# Antibody side chains at the surface of a SUI1 domain

The target is a SUI1 domain-containing protein from seed plants (Spermatophyta).

Target sequence: MSELDDQIPTAFDPFADANADDSGAGSKEYVHIRVQQRNGRKSLTTVQGLKKEFSYNKILKDVKKEFCCNGTVVQDPELGQVIQLQGDQRKNVSTFLVQAGIVKKDHIKIHGF

Starting antibody Fv, numbered sequentially along each chain: VH: QVQLQESGPGLVKPSETLSLTCTVSGFPVSRSPWHWVRQAPGKGLEWLGVITRDGTPYYNTPFTSRLTISVDTSKNQFSLKLSSVTAADTAVYYCARWTLYGEAHWGQGTLVTVSS VL: EIVLTQSPDFQSVTPKEKVTITCRASQSVAFGLHWYQQKPDQSPKLLIKHADQLDSGIPSRFSGSGSGTDFTLTINSLEAEDAATYYCQQSLQVLKTFGQGTKLEIK

Backbone model:
């Protein structure tokens, strides 16, 4: 009945939904910012594809301070370092990265869930 | 719906190579990293390694000299080979796929016994 | 390598009571800690992801808490089908590790 018609995906999988043009570590020019709504009221925002020369821990520290959010750097075997932030931080982190000169605005892809 | 199924011999002689295959359904094997985990009888879970989409493996430290993980895209499978086995390698072997958001897909597991 | 130490190793529990299992990490894993349930002859089943998120289809009597190095799995009103072994697992690093397991039995 209505459950089947209104089913919302429970989790985001960067390998399941991405096409070859946008997916994975192969996208050398783009920073991908994604959100996944977790059970309950919390969301999870991920940032992948930052250039290796940047200090992910310093970027994370500044983002956490500016937006008062929790976060960590996860080591993925394929994607490398991925910044994870609690909450829907898509707008906040994209603005921060552009203003800090870390990524150009047109080199960020923001994904809704 | 991603589904994973382990297959291979249930009995392997000491000093030989343990060889297992994971058949993937509902998802291209070339499009995701894939994991192997094992569990000795009555013991806990032990991560063995992962293979990335580009074929680069990462192995848990104790297994770096004996473990090989590989992919066969034509059969939509990935495989595990563990050389020079002993009785300590007797375990249930699981293949798995994990997402960054904590979703997990596991095979049902297959028992491999190392015995003369 | 991040070592996860669970407590207790074993617990015999009366139905409808509250059960608490702990997991301590040798270094911070932030919120990258997950809980699995495993029944005999079955694959591990994900219960809690990212410290405190229930996986889809998991009963609300299960909950998780903690961050950094100290984590707790709670079963608020134990049911008979909850007899199982429970594992914590960290996903912060490429090298994944599991806790040694906590076996729950029903009295």
């Amino acid at each position: 009945m209505s459950e089947l018609d209104d089913q919302i995906p429970t989790a985001f999988d960067p390998f399941a939904d991405a096409n070859a043009d946008d997916s994975g570590a192969g996208s050398k020019e783009y920073v991908h910012i994604r959100v996944q709504q977790r059970n309950g009221r919390k969301s999870l925002t991920t940032v992948q594809g930052l250039k290796k020369e940047f200090s992910y821990n310093k970027i994370l520290k500044d983002v956490k301070k500016e937006f008062c959010c929790n976060g960590t750097v996860v080591q993925d075997p394929e994607l490398g370092q991925v910044i994870q932030l609690q909450g829907d931080q898509r707008k906040n982190v994209s603005t921060f990265l552009v203003q800090a000169g870390i990524v150009k605005k047109d080199h960020i892809k923001i994904h809704g869930f | 719906q991603v589904q994973l199924q382990e297959s291979g011999p249930g009995l392997v002689k000491p000093s030989e190579t343990l060889s297992l295959t994971c058949t993937v359904s509902g998802f291209p094997v070339s499009r995701s990293p894939w994991h192997w985990v094992r569990q000795a009888p009555g013991k806990g879970l032990e991560w063995l390694g992962v293979i990335t989409r580009d074929g680069t493996p990462y192995y848990n430290t104790p297994f770096t000299s004996r473990l090989t993980i590989s992919v066969d895209t034509s059969k939509n499978q990935f495989s595990l080979k563990l050389s020079s086995v002993t009785a300590a390698d007797t375990a249930v072997y699981y293949c798995a796929r994990w997402t960054l958001y904590g979703e997990a897909h596991w095979g049902q597991g297959t028992l491999v016994t190392v015995s003369s | 390598e991040i070592v996860l130490t669970q407590s207790p190793d074993f617990q015999s529990v009366t139905p409808k009571e509250k059960v608490t299992i702990t997991c301590r990490a040798s270094q911070s894993v932030a919120f990258g800690l997950h809980w699995y349930q495993q029944k005999p002859d079955q694959s591990p089943k994900l219960l809690i992801k990212h410290a405190d998120q229930l996986d889809s289809g998991i009963p609300s009597r299960f909950s998780g808490s903690g961050s950094g190095t100290d984590f707790t799995l709670t079963i608020n009103s134990l049911e008979a089908e909850d007899a199982a072994t429970y594992y914590c697992q960290q996903s912060l690093q490429v090298l994944k590790t599991f806790g040694q397991g906590t076996k729950l039995e029903i009295k």

Every structure and outcome here is a computer prediction, and none has been measured in the laboratory.

## Heavy-chain CDR3 and the light-chain loops

The first mutant is heavy-chain Y101N, in CDR3. The starting design cannot be placed reliably on the target, so the partners of Tyr101 are unknown. The swap is predicted to bind worse, and the starting design remains the template, the best design so far on which each mutant is built. The placement stays uncertain, so no contact explains the loss.

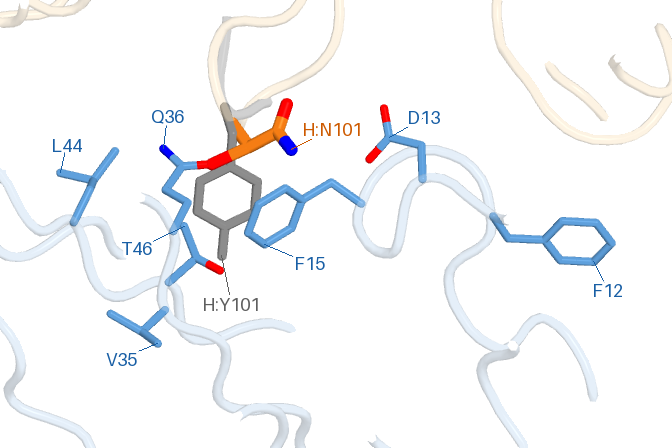
Heavy-chain Y101N, with the old side chain in gray, the new one in orange and target residues, including Phe15, Gln36 and Leu44, in blue. Each close-up shows one of several predicted models, with close polar atoms joined by dashes; a bond that most other predictions lack is treated as absent in the text.

Heavy-chain Y101S replaces the same unplaced tyrosine with a small side chain that keeps a hydroxyl. The calculation disfavors it and again gives no dependable binding geometry. Since asparagine and serine both fall short, the ring's size or reach may matter more than polarity.

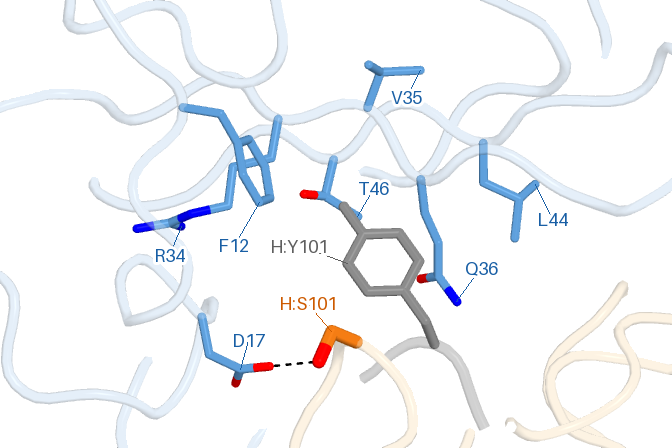
Heavy-chain Y101S, shown with target Arg34, Gln36, Leu44 and Thr46.

In light-chain CDR1, A30Q lengthens an alanine of unknown contacts into a flexible amide. This is expected to hurt. The modelled complex is too uncertain to say why.

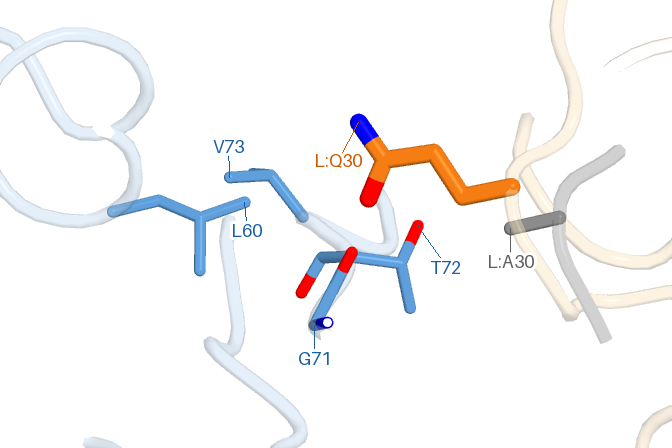
Light-chain A30Q, shown with target Gly71, Thr72 and Val73.

Light-chain V94F puts an aromatic ring in CDR3, where the valine has no assigned partner. The mutant is predicted to bind worse than the template. Bulk could be the problem, but there is no trustworthy structure to check.

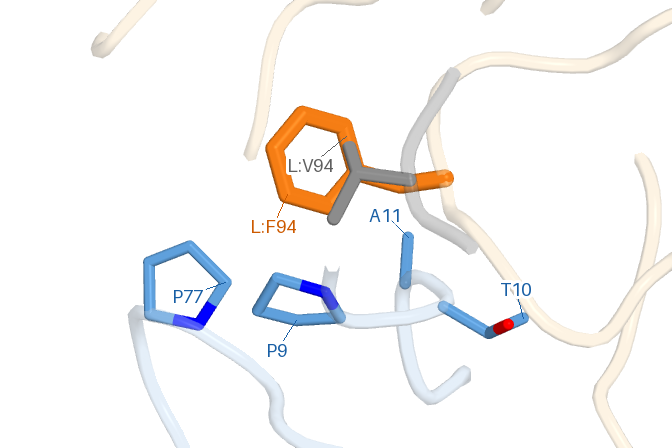
Light-chain V94F, with the old binder laid onto the new pose and target Pro9, Thr10, Ala11 and Pro77 drawn.

Light-chain F31Y adds a hydroxyl to a CDR1 phenylalanine whose surroundings are also unresolved. The swap is disfavored by the calculation. Its placement remains doubtful, which leaves the cause open.

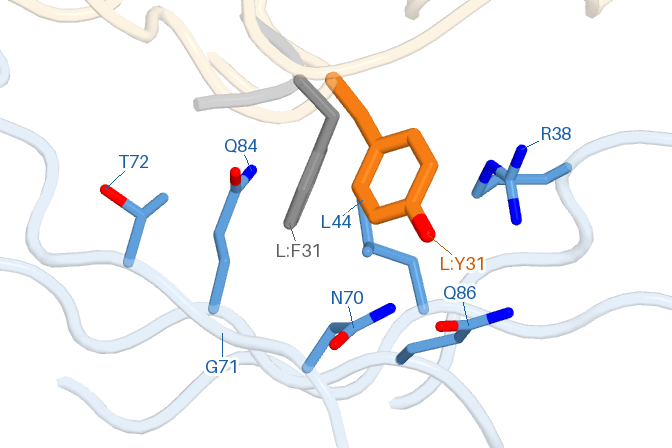
Light-chain F31Y, shown with target Arg38, Leu44, Gln84 and Gln86.

Heavy-chain L100K trades a CDR3 leucine, its contacts undefined, for a positive charge. It is predicted to destabilize the complex. No reliable contacts emerge, though burying a lysine in place of a hydrophobic residue is generally costly.

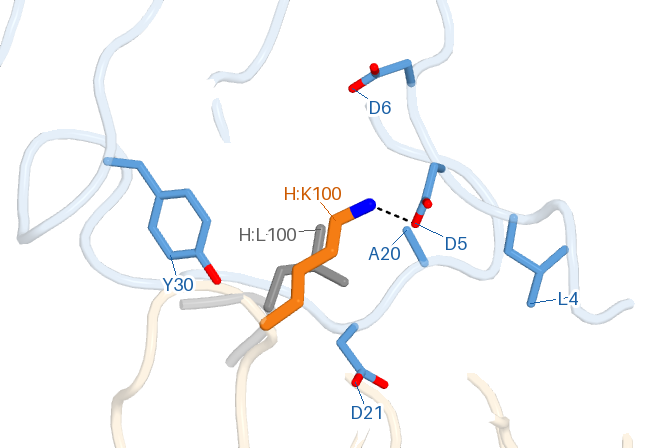
Heavy-chain L100K, with the old binder laid onto the new pose and target Leu4, Asp5, Asp6 and Asp21 drawn.

Light-chain G32N gives a side chain to a CDR1 glycine with no known partner. This mutant is predicted to bind far better and becomes the template. The antibody now takes a well-defined position, with Asn32 hydrogen-bonded to Gln84 on a target strand. Two amides can donate and accept hydrogen bonds with each other, which may fix the loop against the sheet. Replacing glycine may also make the loop less floppy.

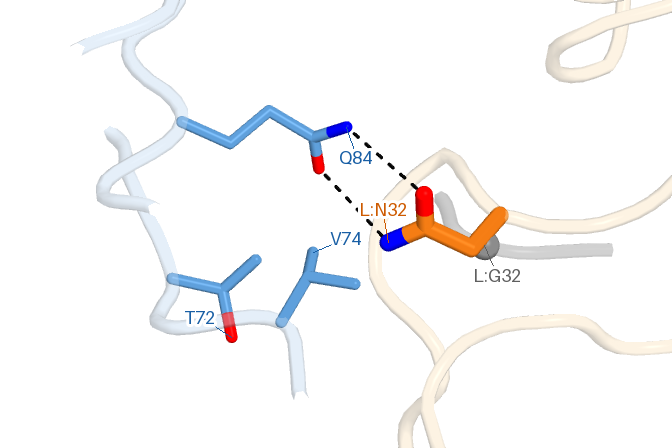
Light-chain G32N, shown with target Thr72, Val74 and Gln84.

## The heavy chain at the target's Pro77–Glu78 loop

Heavy-chain S32G removes a CDR1 side chain that makes no consistent contact with the target. The calculation favors the swap, and it is carried forward. Gly32 only grazes target Glu78, but its neighbors shift. Heavy-chain Arg31 meets target Asp13, while heavy-chain Thr52 and the backbone of Arg53 engage Glu78. In exchange, heavy-chain Pro33 and Leu100 let go of target Pro77 and Leu79, and light-chain Phe31 leaves target Arg38. The benefit is probably indirect, with glycine's freer backbone letting the loops resettle.

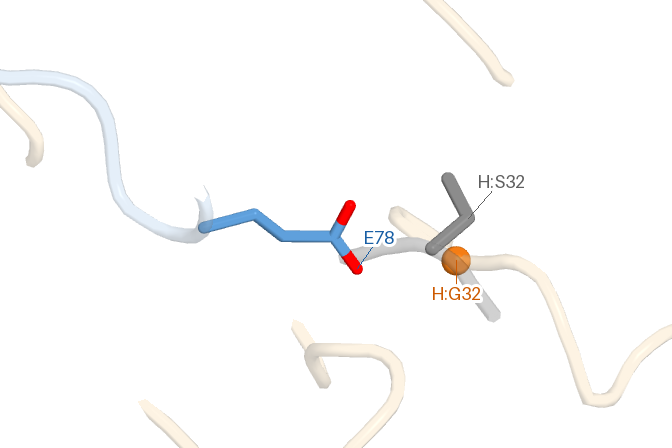
Heavy-chain S32G, shown with target Glu78.

Next door, heavy-chain P33A replaces a proline that rests against target Glu78. The swap is predicted to stabilize the complex and joins the template. Ala33 touches both Pro77 and Glu78, and its backbone hydrogen-bonds to Glu78. Proline lacks a backbone NH, so supplying that donor is a likely reason for the gain. Heavy-chain Arg97 also forms a salt bridge with Glu78, and heavy-chain Arg53 bonds to the target backbone at Pro77 and Glu78. Arg53 gives up its salt bridge to target Asp13, and the packing just gained by heavy-chain Arg31 and Thr52 is lost.

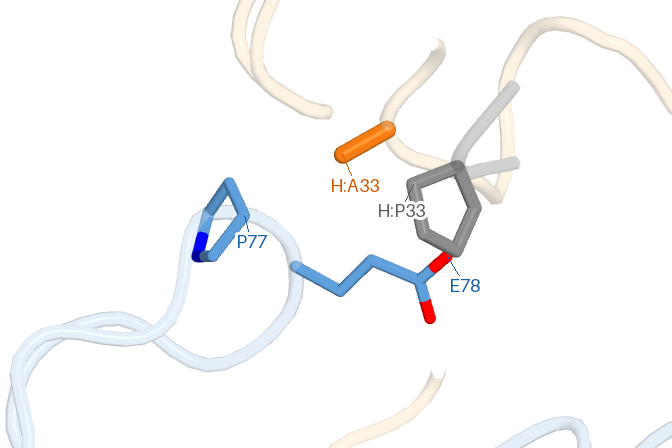
Heavy-chain P33A, shown with target Pro77 and Glu78.

Heavy-chain V50F enlarges a CDR2 valine that lies against target Pro77. Predicted binding is far worse. Phe50 still reaches Pro77, but heavy-chain Arg53 no longer leans on target Glu78, heavy-chain Tyr101 loses its hydrogen bond to target Arg34, and light-chain Phe31 loses a contact it had regained with target Arg38. Such scattered losses suggest that the ring is too large and nudges the whole antibody out of position.

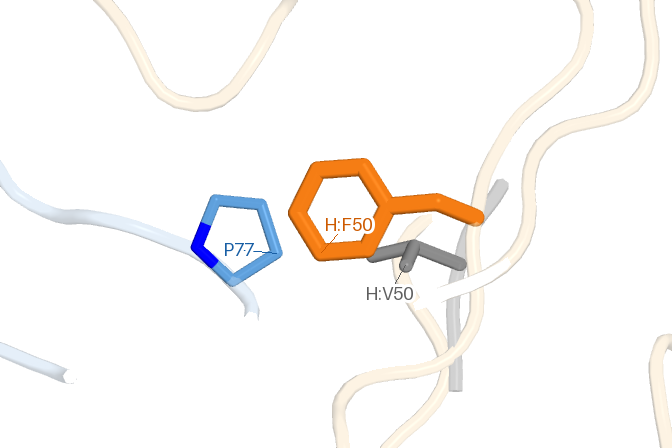
Heavy-chain V50F, shown with target Pro77.

Heavy-chain V50A instead trims the valine beside Pro77. The calculation sees little difference, so the template keeps Val50. Alanine makes no lasting target contact, while the backbone of light-chain His50 gains a hydrogen bond to target Arg38. Together, the two swaps suggest that avoiding crowding here matters more than touching the proline.

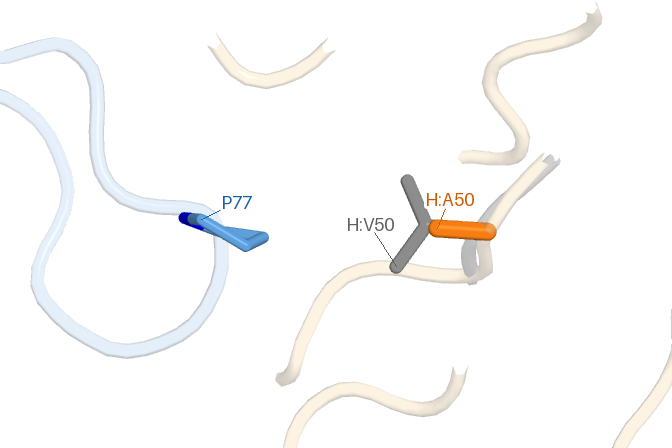
Heavy-chain V50A, shown with target Pro77.

## The light chain along the target's strands

Light-chain V94I adds one carbon to a valine that contacts target Gln75 and shares a backbone-to-backbone hydrogen bond with it. Predicted binding is about the same, and valine stays. Isoleucine preserves both interactions, so the extra carbon seems to find nothing useful to do.

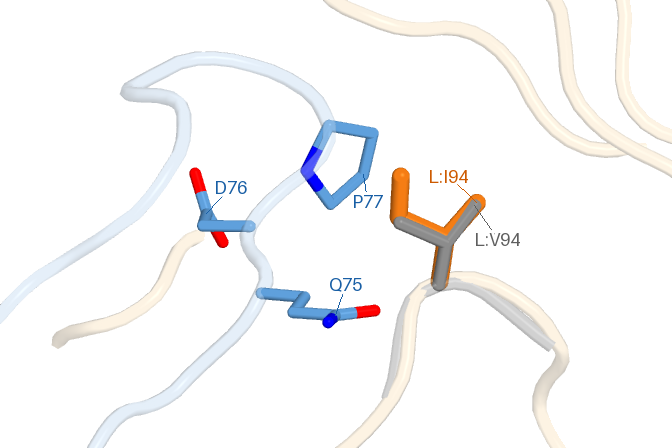
Light-chain V94I, shown with target Gln75, Asp76 and Pro77.

Light-chain F31L exchanges a ring lying against target Arg38 and Gln86 for a smaller, branched side chain. The swap is expected to help, and the template takes it on. Leu31 touches the same two residues, so the contacts do not explain the gain. With tyrosine disfavored earlier, albeit in the starting design, leucine may simply fit this space more comfortably than a ring.

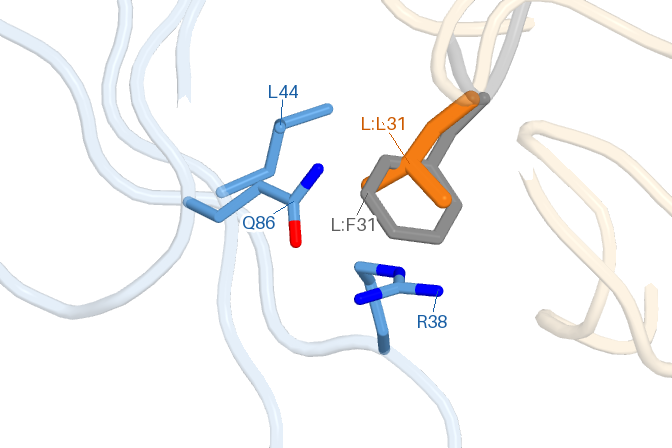
Light-chain F31L, shown with target Arg38, Leu44 and Gln86.

In light-chain CDR2, A51D places a negative charge where alanine just brushes target Arg38. The mutant is disfavored by the calculation. Asp51 forms no salt bridge or other persistent target contact. Light-chain Ala30 loses target Thr72, and light-chain Leu31 trades target Arg38 and Gln86 for Leu44, although heavy-chain Tyr101 picks up target Gln36. An unpaired carboxylate may disturb the neighboring loop, since a nearby opposite charge helps little without suitable geometry.

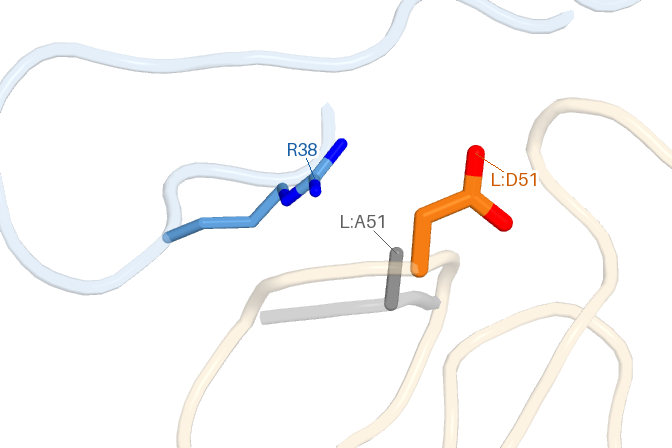
Light-chain A51D, shown with target Arg38.

Light-chain D52E lengthens an aspartate that forms salt bridges with target Arg38 and Lys42 and touches Asn39. The computed effect is neutral, leaving Asp52 in place. Glutamate keeps both bridges and loses Asn39, suggesting that charge counts for more than exact length.

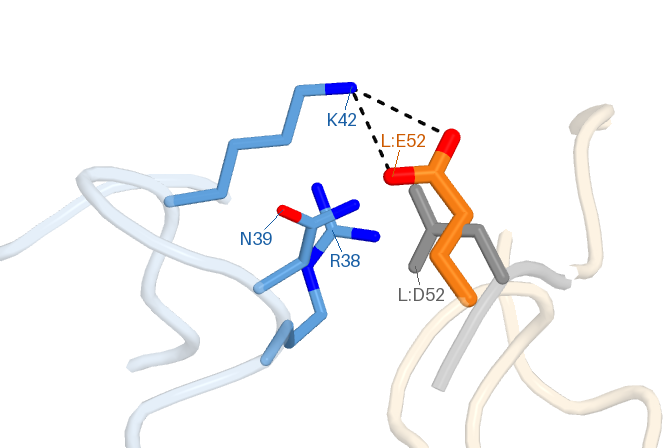
Light-chain D52E, shown with target Arg38, Asn39 and Lys42.

Light-chain V94T gives the valine beside target Gln75 a polar replacement of similar shape. It is expected neither to help nor to hurt, and the template is unchanged. Thr94 keeps the backbone pairing and exchanges side-chain packing for a hydrogen bond to the Gln75 backbone. Heavy-chain Tyr101 and light-chain Leu31 add contacts with target Gln36 and Leu44, respectively. The new bonds may only repay the cost of taking polar groups out of water.

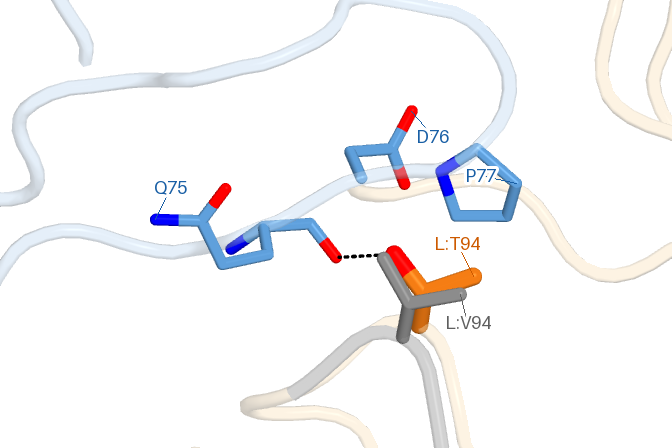
Light-chain V94T, shown with target Gln75, Asp76 and Pro77.

## Heavy-chain CDR1 beside target Glu78

Heavy-chain A33Y puts a large ring in place of the alanine that touches target Pro77 and bonds to Glu78 through its backbone. The swap is predicted to destabilize the complex severely. Tyr33 contacts target Phe15, Pro77 and Glu78 and hydrogen-bonds to Asp76, but its backbone bond to Glu78 is gone, as is the salt bridge from heavy-chain Arg97. Heavy-chain Arg53 releases the loop's backbone and pairs with the Glu78 side chain instead. The ring probably displaces the target loop, and its added contacts do not appear to make up for the network it breaks.

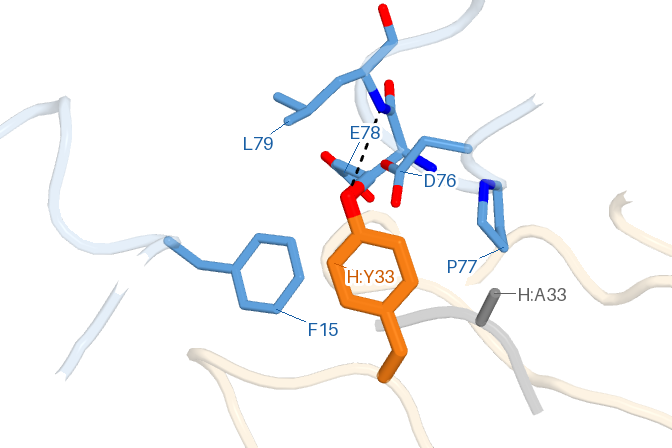
Heavy-chain A33Y, shown with target Phe15, Asp76, Pro77 and Glu78.

## The whole interface

The best design combines heavy-chain S32G+P33A with light-chain F31L+G32N. It is predicted to bind far better than the starting design, with a confidently modelled interface.

Its sequence: VH: QVQLQESGPGLVKPSETLSLTCTVSGFPVSRGAWHWVRQAPGKGLEWLGVITRDGTPYYNTPFTSRLTISVDTSKNQFSLKLSSVTAADTAVYYCARWTLYGEAHWGQGTLVTVSS VL: EIVLTQSPDFQSVTPKEKVTITCRASQSVALNLHWYQQKPDQSPKLLIKHADQLDSGIPSRFSGSGSGTDFTLTINSLEAEDAATYYCQQSLQVLKTFGQGTKLEIK

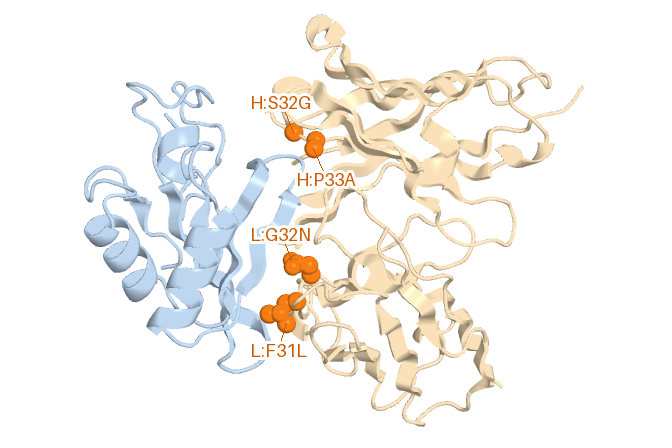
The final complex, with the target in pale blue, the antibody in pale orange and the side chains that differ from the start as orange spheres.

Along the target's strands, the predictions most clearly favor asparagine at light-chain position 32, facing target Gln84, with leucine at position 31 against target Arg38 and Gln86. Either acidic residue at light-chain position 52 serves target Arg38 and Lys42. Light-chain position 94 pairs with target Gln75 through its backbone and accepts valine, isoleucine or threonine.

At the target's Pro77–Glu78 loop, the predictions favor small heavy-chain residues: Gly32, Ala33 with its free backbone NH, and valine or alanine at position 50. These appear to leave room for heavy-chain Arg53 and Arg97 to hold the loop. In the final model, heavy-chain Leu100 covers the hydrophobic target residues Val74, Leu79 and Val82, while heavy-chain Tyr101 lies against target Arg34, Thr46 and Leu79 and hydrogen-bonds to Arg34.

The calculation argues most strongly against aromatic bulk at heavy-chain positions 33 and 50, and it also disfavors aspartate at light-chain position 51. On the less certain evidence of the starting design, it disfavors lysine at heavy-chain position 100, small polar residues at heavy-chain position 101, and the larger light-chain residues Gln30, Tyr31 and Phe94.